The target is a bacterial nucleic acid-binding protein, or possibly one domain of it.

Target sequence: MSSVIAPTPDGVDQYFWDGVARKQFLLQKCSACGALRQPPAPMCSECNALEWETQEATGRAKVYSWLVSHHPTEPDADPRIIVVLDLEEGVRFVANLVECNLADIRFGLPVELTWVEYPSMNREAPQILPQFRPTGDAA

Starting minibinder: GLEEYFEIELLIELEYYLKNLKKPDGSKFSKDELEKIKKRFEEFANGFKDPELKEYGKQMVEYHFEELFREAQ

Here is the predicted structure of the unmutated complex.
């Protein structure tokens, strides 16, 4: 037993968090057929291949659907807008919509990636996440 | 934290994949194919960091592959 080193398995999402640390929004890409996917999965749904690599998303998307989540105990708190997005790559992603008035939300609203910092409870660097905001041009 | 929220979403997608697992041409998986695919799904479930989500994912994989192996004959 003296030479055995137990591997520390990386999480299924480690590629995503590694990308986030570099401000890269990474998708899985099937190595055999090139199909993109998010969230990660162990097998390509298009061709059943098991090998994958990463590709950086463009950060462009359109709102597919949304809901408004109200704070359960603070009636005056600003609501959170949760969106399901159609990424330009043809992949869906769930995120917060930021920098957007409720009155401006619509199906097909063009949005772009923006990195949003969230507080960390353990005094480490703040956690950032890929979120989305309107592009500013509706035409 | 936020990582745990992301792992819950992964678990939901894992169940969707397992329920809809099929070959592109519609043919059934052989037992040999299922053995290789199951191993990859087990490795995926073992990669969850939250121990309760890991255990649930492993049980999910076992449950669905029992049915797939039964049908492969």
């Amino acid at each position: 037993m003296s030479s055995v080193i137990a591997p520390t398995p990386d999480g299924v999402d480690q590629y995503f968090w590694d990308g986030v640390a570099r401000k890269q929004f990474l998708l899985q890409k099937c190595s055999a057929c090139g199909a993109l996917r998010q969230p990660p999965a162990p097998m390509c749904s298009e061709c059943n291949a098991l090998e994958w690599e990463t590709q950086e998303a463009t950060g462009r998307a359109k709102v597919y659907s949304w809901l408004v989540s109200h704070h359960p105990t603070e009636p005056d708190a600003d609501p959170r807008i949760i969106v399901v997005l159609d990424l330009e790559e043809g992949v869906r992603f769930v995120a917060n919509l930021v920098e957007c008035n409720l009155a401006d939300i619509r199906f097909g609203l063009p949005v772009e990636l923006t990195w949003v910092e969230y507080p960390s409870m353990n005094r480490e660097a703040p956690q950032i996440l890929p979120q989305f905001r309107p592009t500013g041009d509706a035409a | 934290g936020l990582e745990e929220y992301f792992e819950i979403e992964l678990l939901i997608e894992l169940e969707y994949y397992l329920k809809n697992l099929k070959k592109p041409d519609g043919s059934k998986f052989s037992k040999d194919e299922l053995e290789k695919i199951k191993k990859r799904f087990e490795e995926f479930a073992n990669g969850f960091k939250d121990p309760e989500l890991k255990e649930y994912g492993k049980q999910m994989v076992e449950y669905h592959f029992e049915e797939l192996f039964r049908e492969a004959q």

All structures and effects described here are computed predictions, not experimental measurements.

The first candidate makes the binder changes L2I+L21F+F41Y, in helix 1, the following loop and helix 2 respectively. The starting design has no reliably predicted position on the target, so the old residues have no contacts to report. The candidate ranks worse, leaving the starting design as the current lead. It cannot be placed reliably either, so there is no structural explanation.

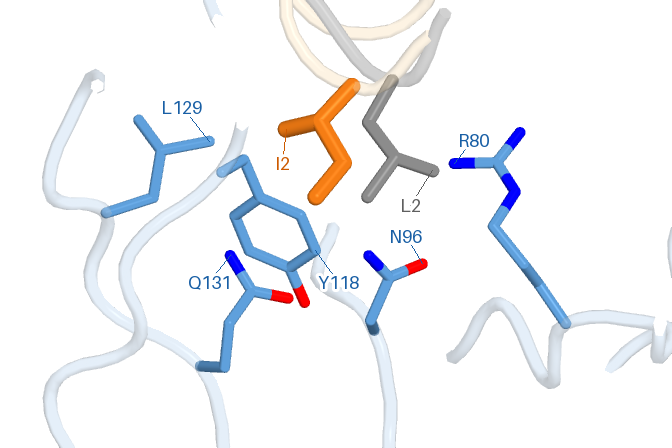
Binder change L2I near target R80, Y118 and L129, with the old binder overlaid on the new pose, the old side chain in gray, the new one in orange and target residues in blue. Dashes in these pictures mark polar contacts in a single prediction; the text follows the consensus of the predictions, so the two can differ.

Next, F6M+L21M+F44L replaces an aromatic ring in each of the first two helices and puts a more flexible side chain in the loop. None of the old residues has a known partner. This also ranks worse. Its placement stays uncertain, and the three effects cannot be separated.

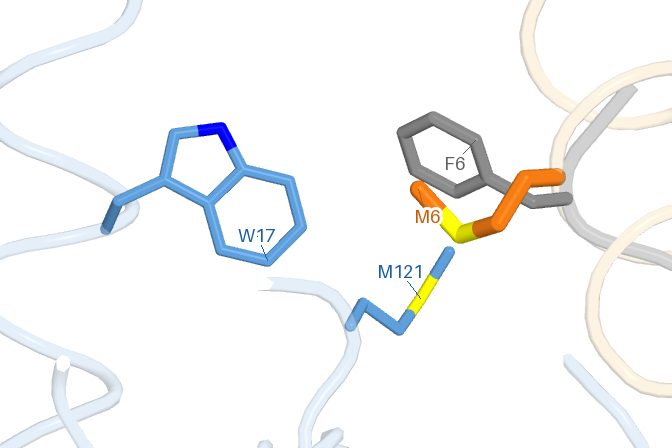
F6M beside target W17 and M121, with the old binder overlaid on the new pose.

K36M+F44V removes a charge and a ring from helix 2, again with no contacts to go on. It ranks worse than the current lead, and no dependable binding mode emerges to say why.

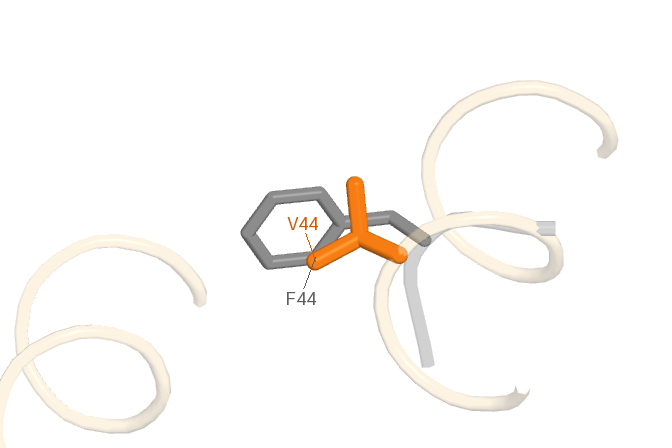
F44V with the old binder overlaid on the new pose and no target residue near enough to draw.

F44I changes that same helix 2 phenylalanine alone, its partners still unknown. The result ranks worse. There is still no trustworthy pose, but this time the loss belongs to one position. Isoleucine is also hydrophobic, so the cause may be the missing ring or the awkwardness of a beta-branched side chain in a helix.

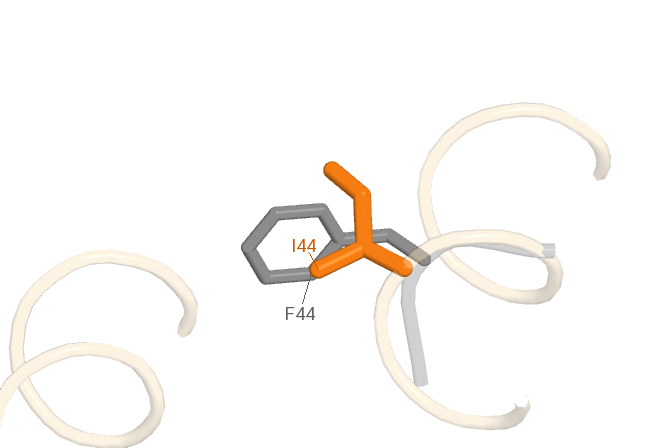
F44I, with the old binder superimposed on the new pose and no target residue in drawing range.

L2I+L21N+F44Y alters the branching near the start of helix 1, makes a loop position polar and adds a hydroxyl to the helix 2 ring. The old contacts remain undefined. Once more the candidate ranks worse, and its modelled complex is too uncertain to implicate any one change.

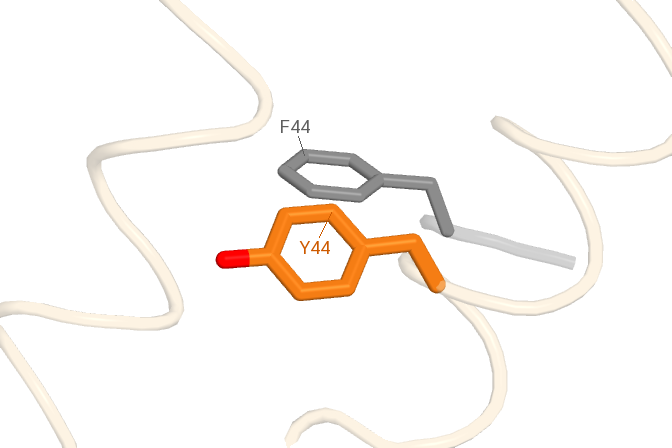
F44Y, with the old binder laid over the new pose and no target residue close enough to show.

E3R+R40K reverses a charge in helix 1 and trades one basic residue for another in helix 2. Neither old side chain has an assignable contact. This candidate ranks better and becomes the current lead, carrying both changes forward. The binder now has a credible pose, with its R3 against target W17 and its K40 against target L50. Arginine can lie favorably on a tryptophan ring, and it may suit a patch near the acidic target D13 better than glutamate does. Lysine's hydrocarbon stem is likewise a reasonable partner for leucine, so either change could be responsible.

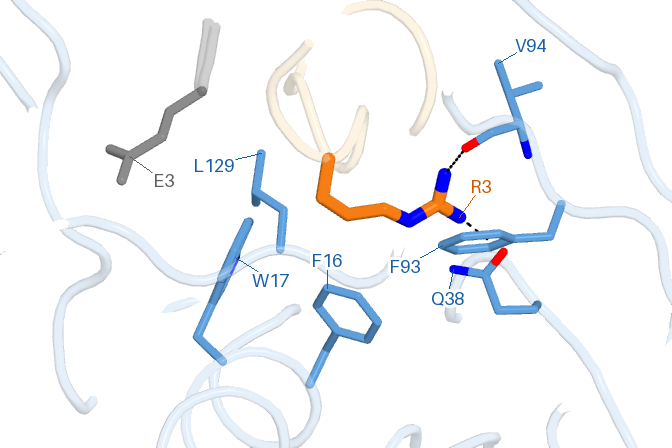
E3R among target F16, W17, Q38 and L129, with the old binder overlaid on the new pose.

R3Y+L21M+F44M changes three interface residues. In the current lead, R3 touches target W17, L21 rests on target M43, and F44 sits against target V12, P40, A41 and P42. The candidate ranks worse. Its pose is no longer dependable, so new contacts cannot be read. One possibility is that flexible methionine covers the proline-rich patch less well than a flat ring, though the other changes may matter as much.

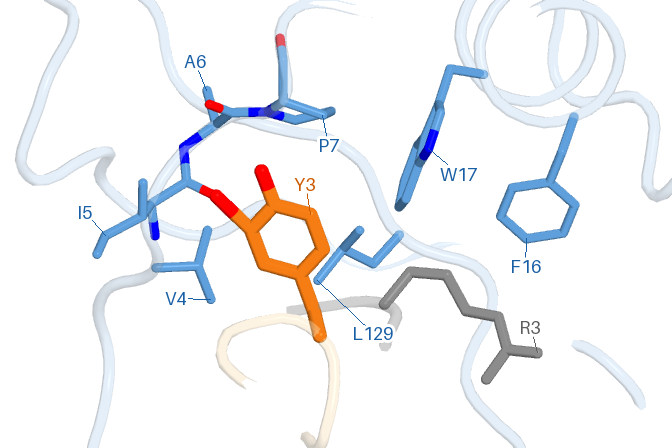
R3Y with target P7, F16, W17 and L129 among the residues around it.

R3Q+K49L removes two positive charges: R3, which lies on target W17, and the loop residue K49, which only grazes target T8, D10 and G11. It ranks far worse. The binder again loses its defined placement. With target D10 and D13 nearby, weaker predicted electrostatic attraction is a plausible reason, but the pair does not reveal which change costs more.

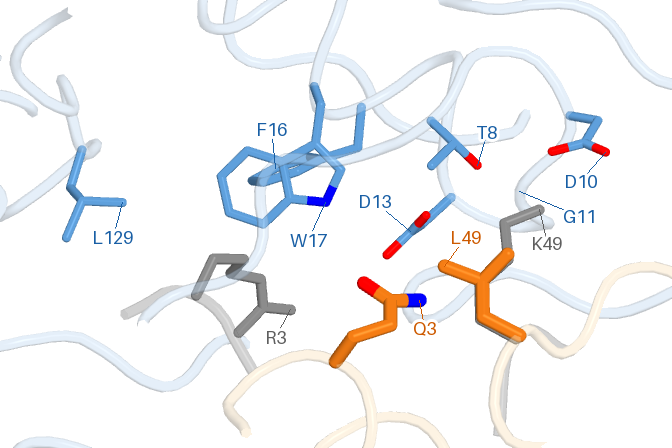
R3Q+K49L laid onto the earlier design's pose, near target T8, D10, D13 and W17.

G1Y+L10Y+G47Y introduces three tyrosines. Binder G1 has no consistent partner, L10 in helix 1 meets target V12, P39 and P40, and G47 in helix 2 brushes target D10, G11 and V12. The ranking is essentially unchanged, and the current lead stays. Y1 still finds no steady partner, Y10 keeps leucine's contacts and adds a hydrogen bond to target D13, and Y47 leans on target G11 and V12. The pose also shifts, bringing binder L14 onto target P42 and taking binder L2 off target L129. The gains and losses may simply cancel.

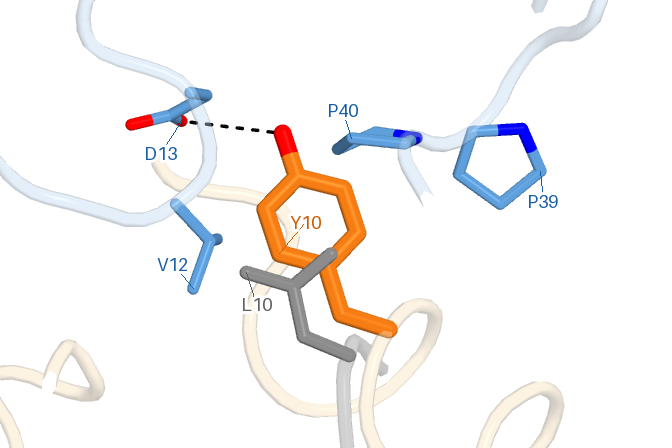
L10Y beside target V12, D13, P39 and P40.

Y17Q is a single change in helix 1, where the tyrosine lies against target A41 and S45. It ranks better, so Q17 joins the current lead. The glutamine rests on target M43 and hydrogen bonds to its backbone, while binder K40 gains a salt bridge to target E51. A slim, flexible amide can probably reach a backbone group that the rigid ring could not. The credit belongs to this change, although some of its effect may be indirect.

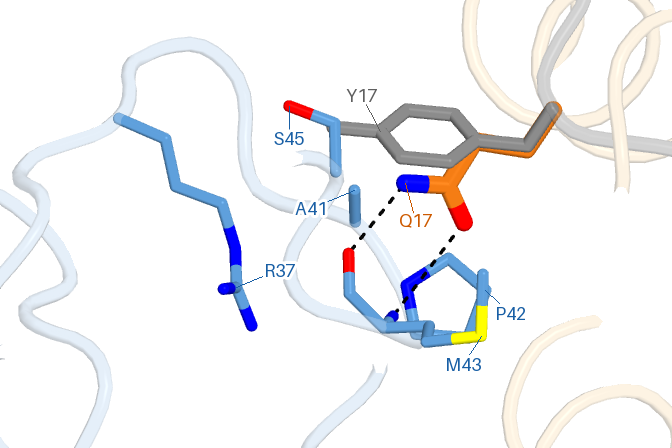
Y17Q with target R37, A41, P42, M43 and S45.

E9N+L21E neutralizes a helix 1 residue that just reaches target P39 and puts a charge in place of the loop leucine on target M43. The pair ranks far worse. No reliable pose remains. The likelier cause is forcing a carboxylate against methionine, where it would shed water without gaining a charged partner, but E9N is not ruled out.

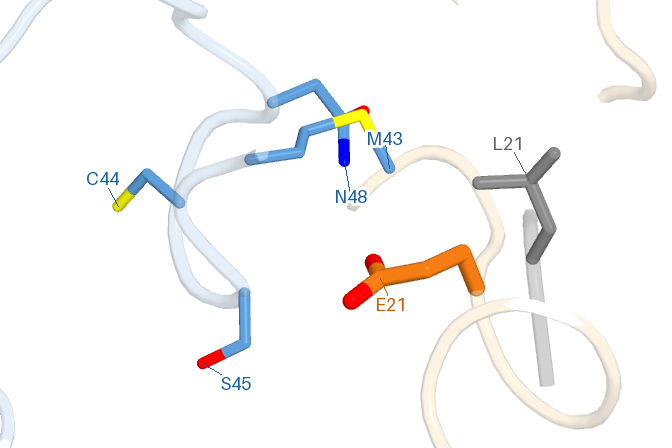
L21E near target M43, C44, S45 and N48.

In K23Y+P24I+F44V, the loop residue K23 starts in slight contact with target N48, P24 sits on target C47, and F44 covers target V12 and P40 to P42. This too ranks far worse, and the binder's position becomes uncertain. Removing proline may loosen the loop, and valine may be too small to span the surface the ring covers. The latter fits the earlier F44I result, though it is not isolated here.

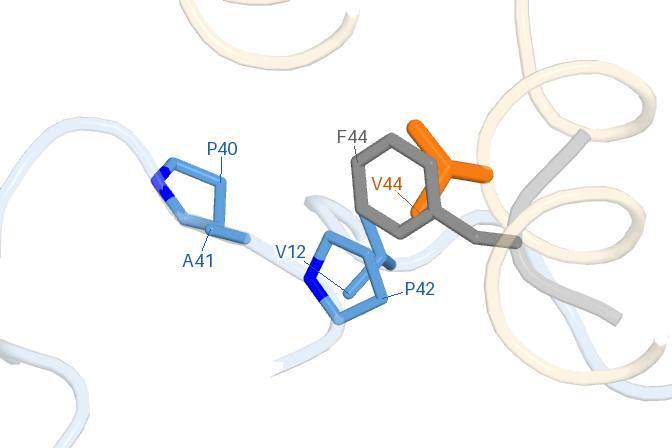
F44V against target V12, P40, A41 and P42.

L2E+E9L+F44Y moves a negative charge along helix 1 and gives the helix 2 ring a hydroxyl. Beforehand, L2 contacts target L129, E9 skims target P39, and F44 occupies the target patch of V12 and P40 to P42. The candidate ranks better, and all three changes enter the current lead. E2 only brushes target W17, and L9 makes similarly light contact with target P39. Y44 preserves the ring's packing and adds a hydrogen bond to the backbone of target P40.

That bond could help, but so could a nonpolar side chain beside the target's proline, or a glutamate near the helix N-terminus, where negative charge tends to be stabilizing. F44Y also appeared in an earlier candidate that ranked worse, so it guarantees nothing by itself.

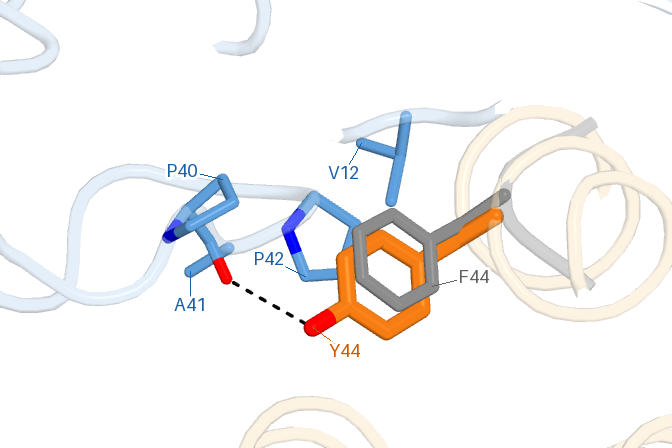
F44Y beside target V12, P40, A41 and P42.

E66S changes a helix 3 residue with no lasting contact to the target. It ranks about the same and is not kept. Serine makes no steady contact either, which probably explains why the swap matters so little.

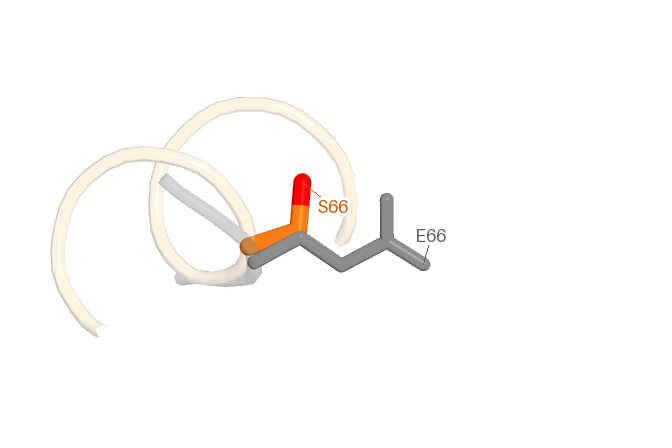
E66S, with no target residue near enough to be drawn.

R3Y+F41W places large aromatics where R3 meets target W17 and where F41, in helix 2, meets target P42 and M43. Against the current lead, it ranks worse. Y3 spreads over target F16, W17 and L129, W41 keeps the phenylalanine's partners, and binder Y5 and L9 reach target V94. However, binder E13 leaves target A41, and Q17 loses its hydrogen bond to the backbone of target M43. The added packing at one end of helix 1 may come at the expense of a more useful fit at the other.

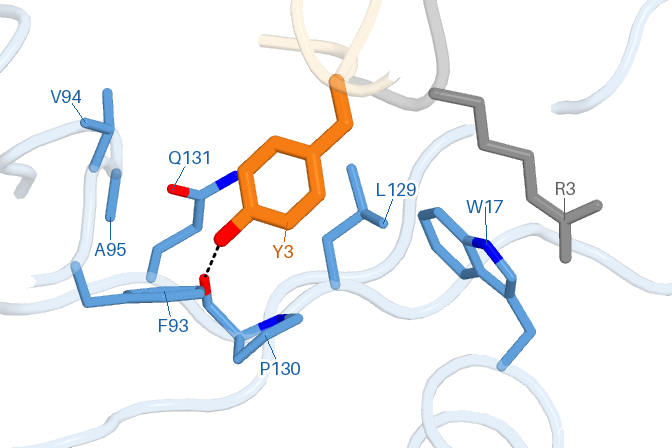
R3Y near target W17, F93, V94 and L129, with the old binder overlaid on the new pose.

L10T+Y44F shrinks the helix 1 leucine, which now touches target D13 and P40, and restores phenylalanine in helix 2, where Y44 covers target V12 and P40 to P42 and hydrogen bonds to the P40 backbone. This ranks better and becomes the current lead. T10 sits on target V12 and P40, and F44 retains the ring contacts without the hydrogen bond. Elsewhere, binder L14 gains target P42, P24 gains target N48, and G47 forms a backbone-to-backbone hydrogen bond with target V12, while binder E13 loses target A41. The smaller side chains may let the helices settle more snugly. Neither change can be credited alone, but the tyrosine's hydrogen bond is evidently dispensable here.

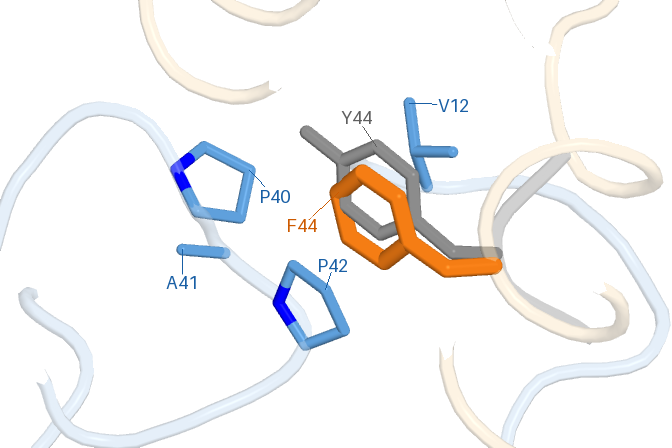
Y44F with target V12, P40, A41 and P42.

That candidate is the best design overall and ranks far better than the start. It carries L2E+E3R+E9L+L10T+Y17Q+R40K, with position 44 back at its original phenylalanine, and its interface is predicted with confidence.

Final sequence: GEREYFEILTLIELEYQLKNLKKPDGSKFSKDELEKIKKKFEEFANGFKDPELKEYGKQMVEYHFEELFREAQ

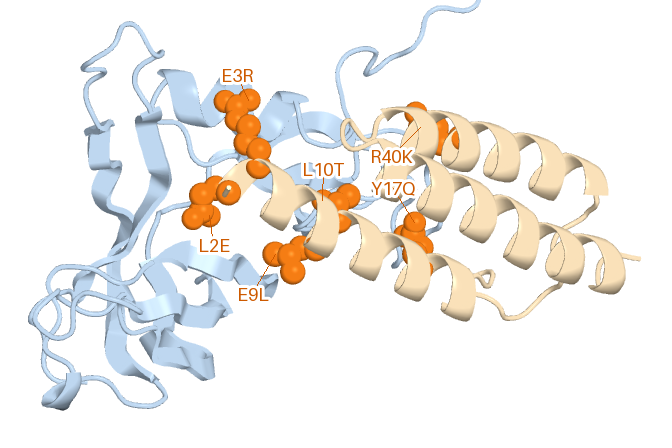
The whole final complex, with the target in pale blue, the binder in pale orange and the side chains that differ from the start as orange spheres.

For this target, the predictions favor hydrophobic cover over its loop residues V12 and P39 to M43. Binder F44 is central, supported by F41, L14, L21 and F48. An aromatic ring is preferred at position 44, since every candidate with an aliphatic residue or methionine there ranks worse, although only isoleucine is tested alone. Leucine is the safest choice at 21, with the caveat that its replacements always come with other changes. Around this core, the models favor compact residues and bonds to the target's backbone: binder Q17 to target M43, which is the clearest single gain, binder G47 to target V12, and a small T10 against target V12 and P40.

At one edge, the favored design sets R3 and F6 against target W17, and Y5 and L9 against target V94. At the other, binder P24 meets target C47 and N48, and K40 offers its long stem to target L50. Binder E7 remains close to the like-charged target D13, a possible weakness that is untested.

The predictions argue against stripping the positive charges from binder positions 3 and 49 together and, more tentatively, against an acid at 21 or losing the proline at 24. They also give no reward for bulk alone, as extra aromatics add contacts here without improving the ranking.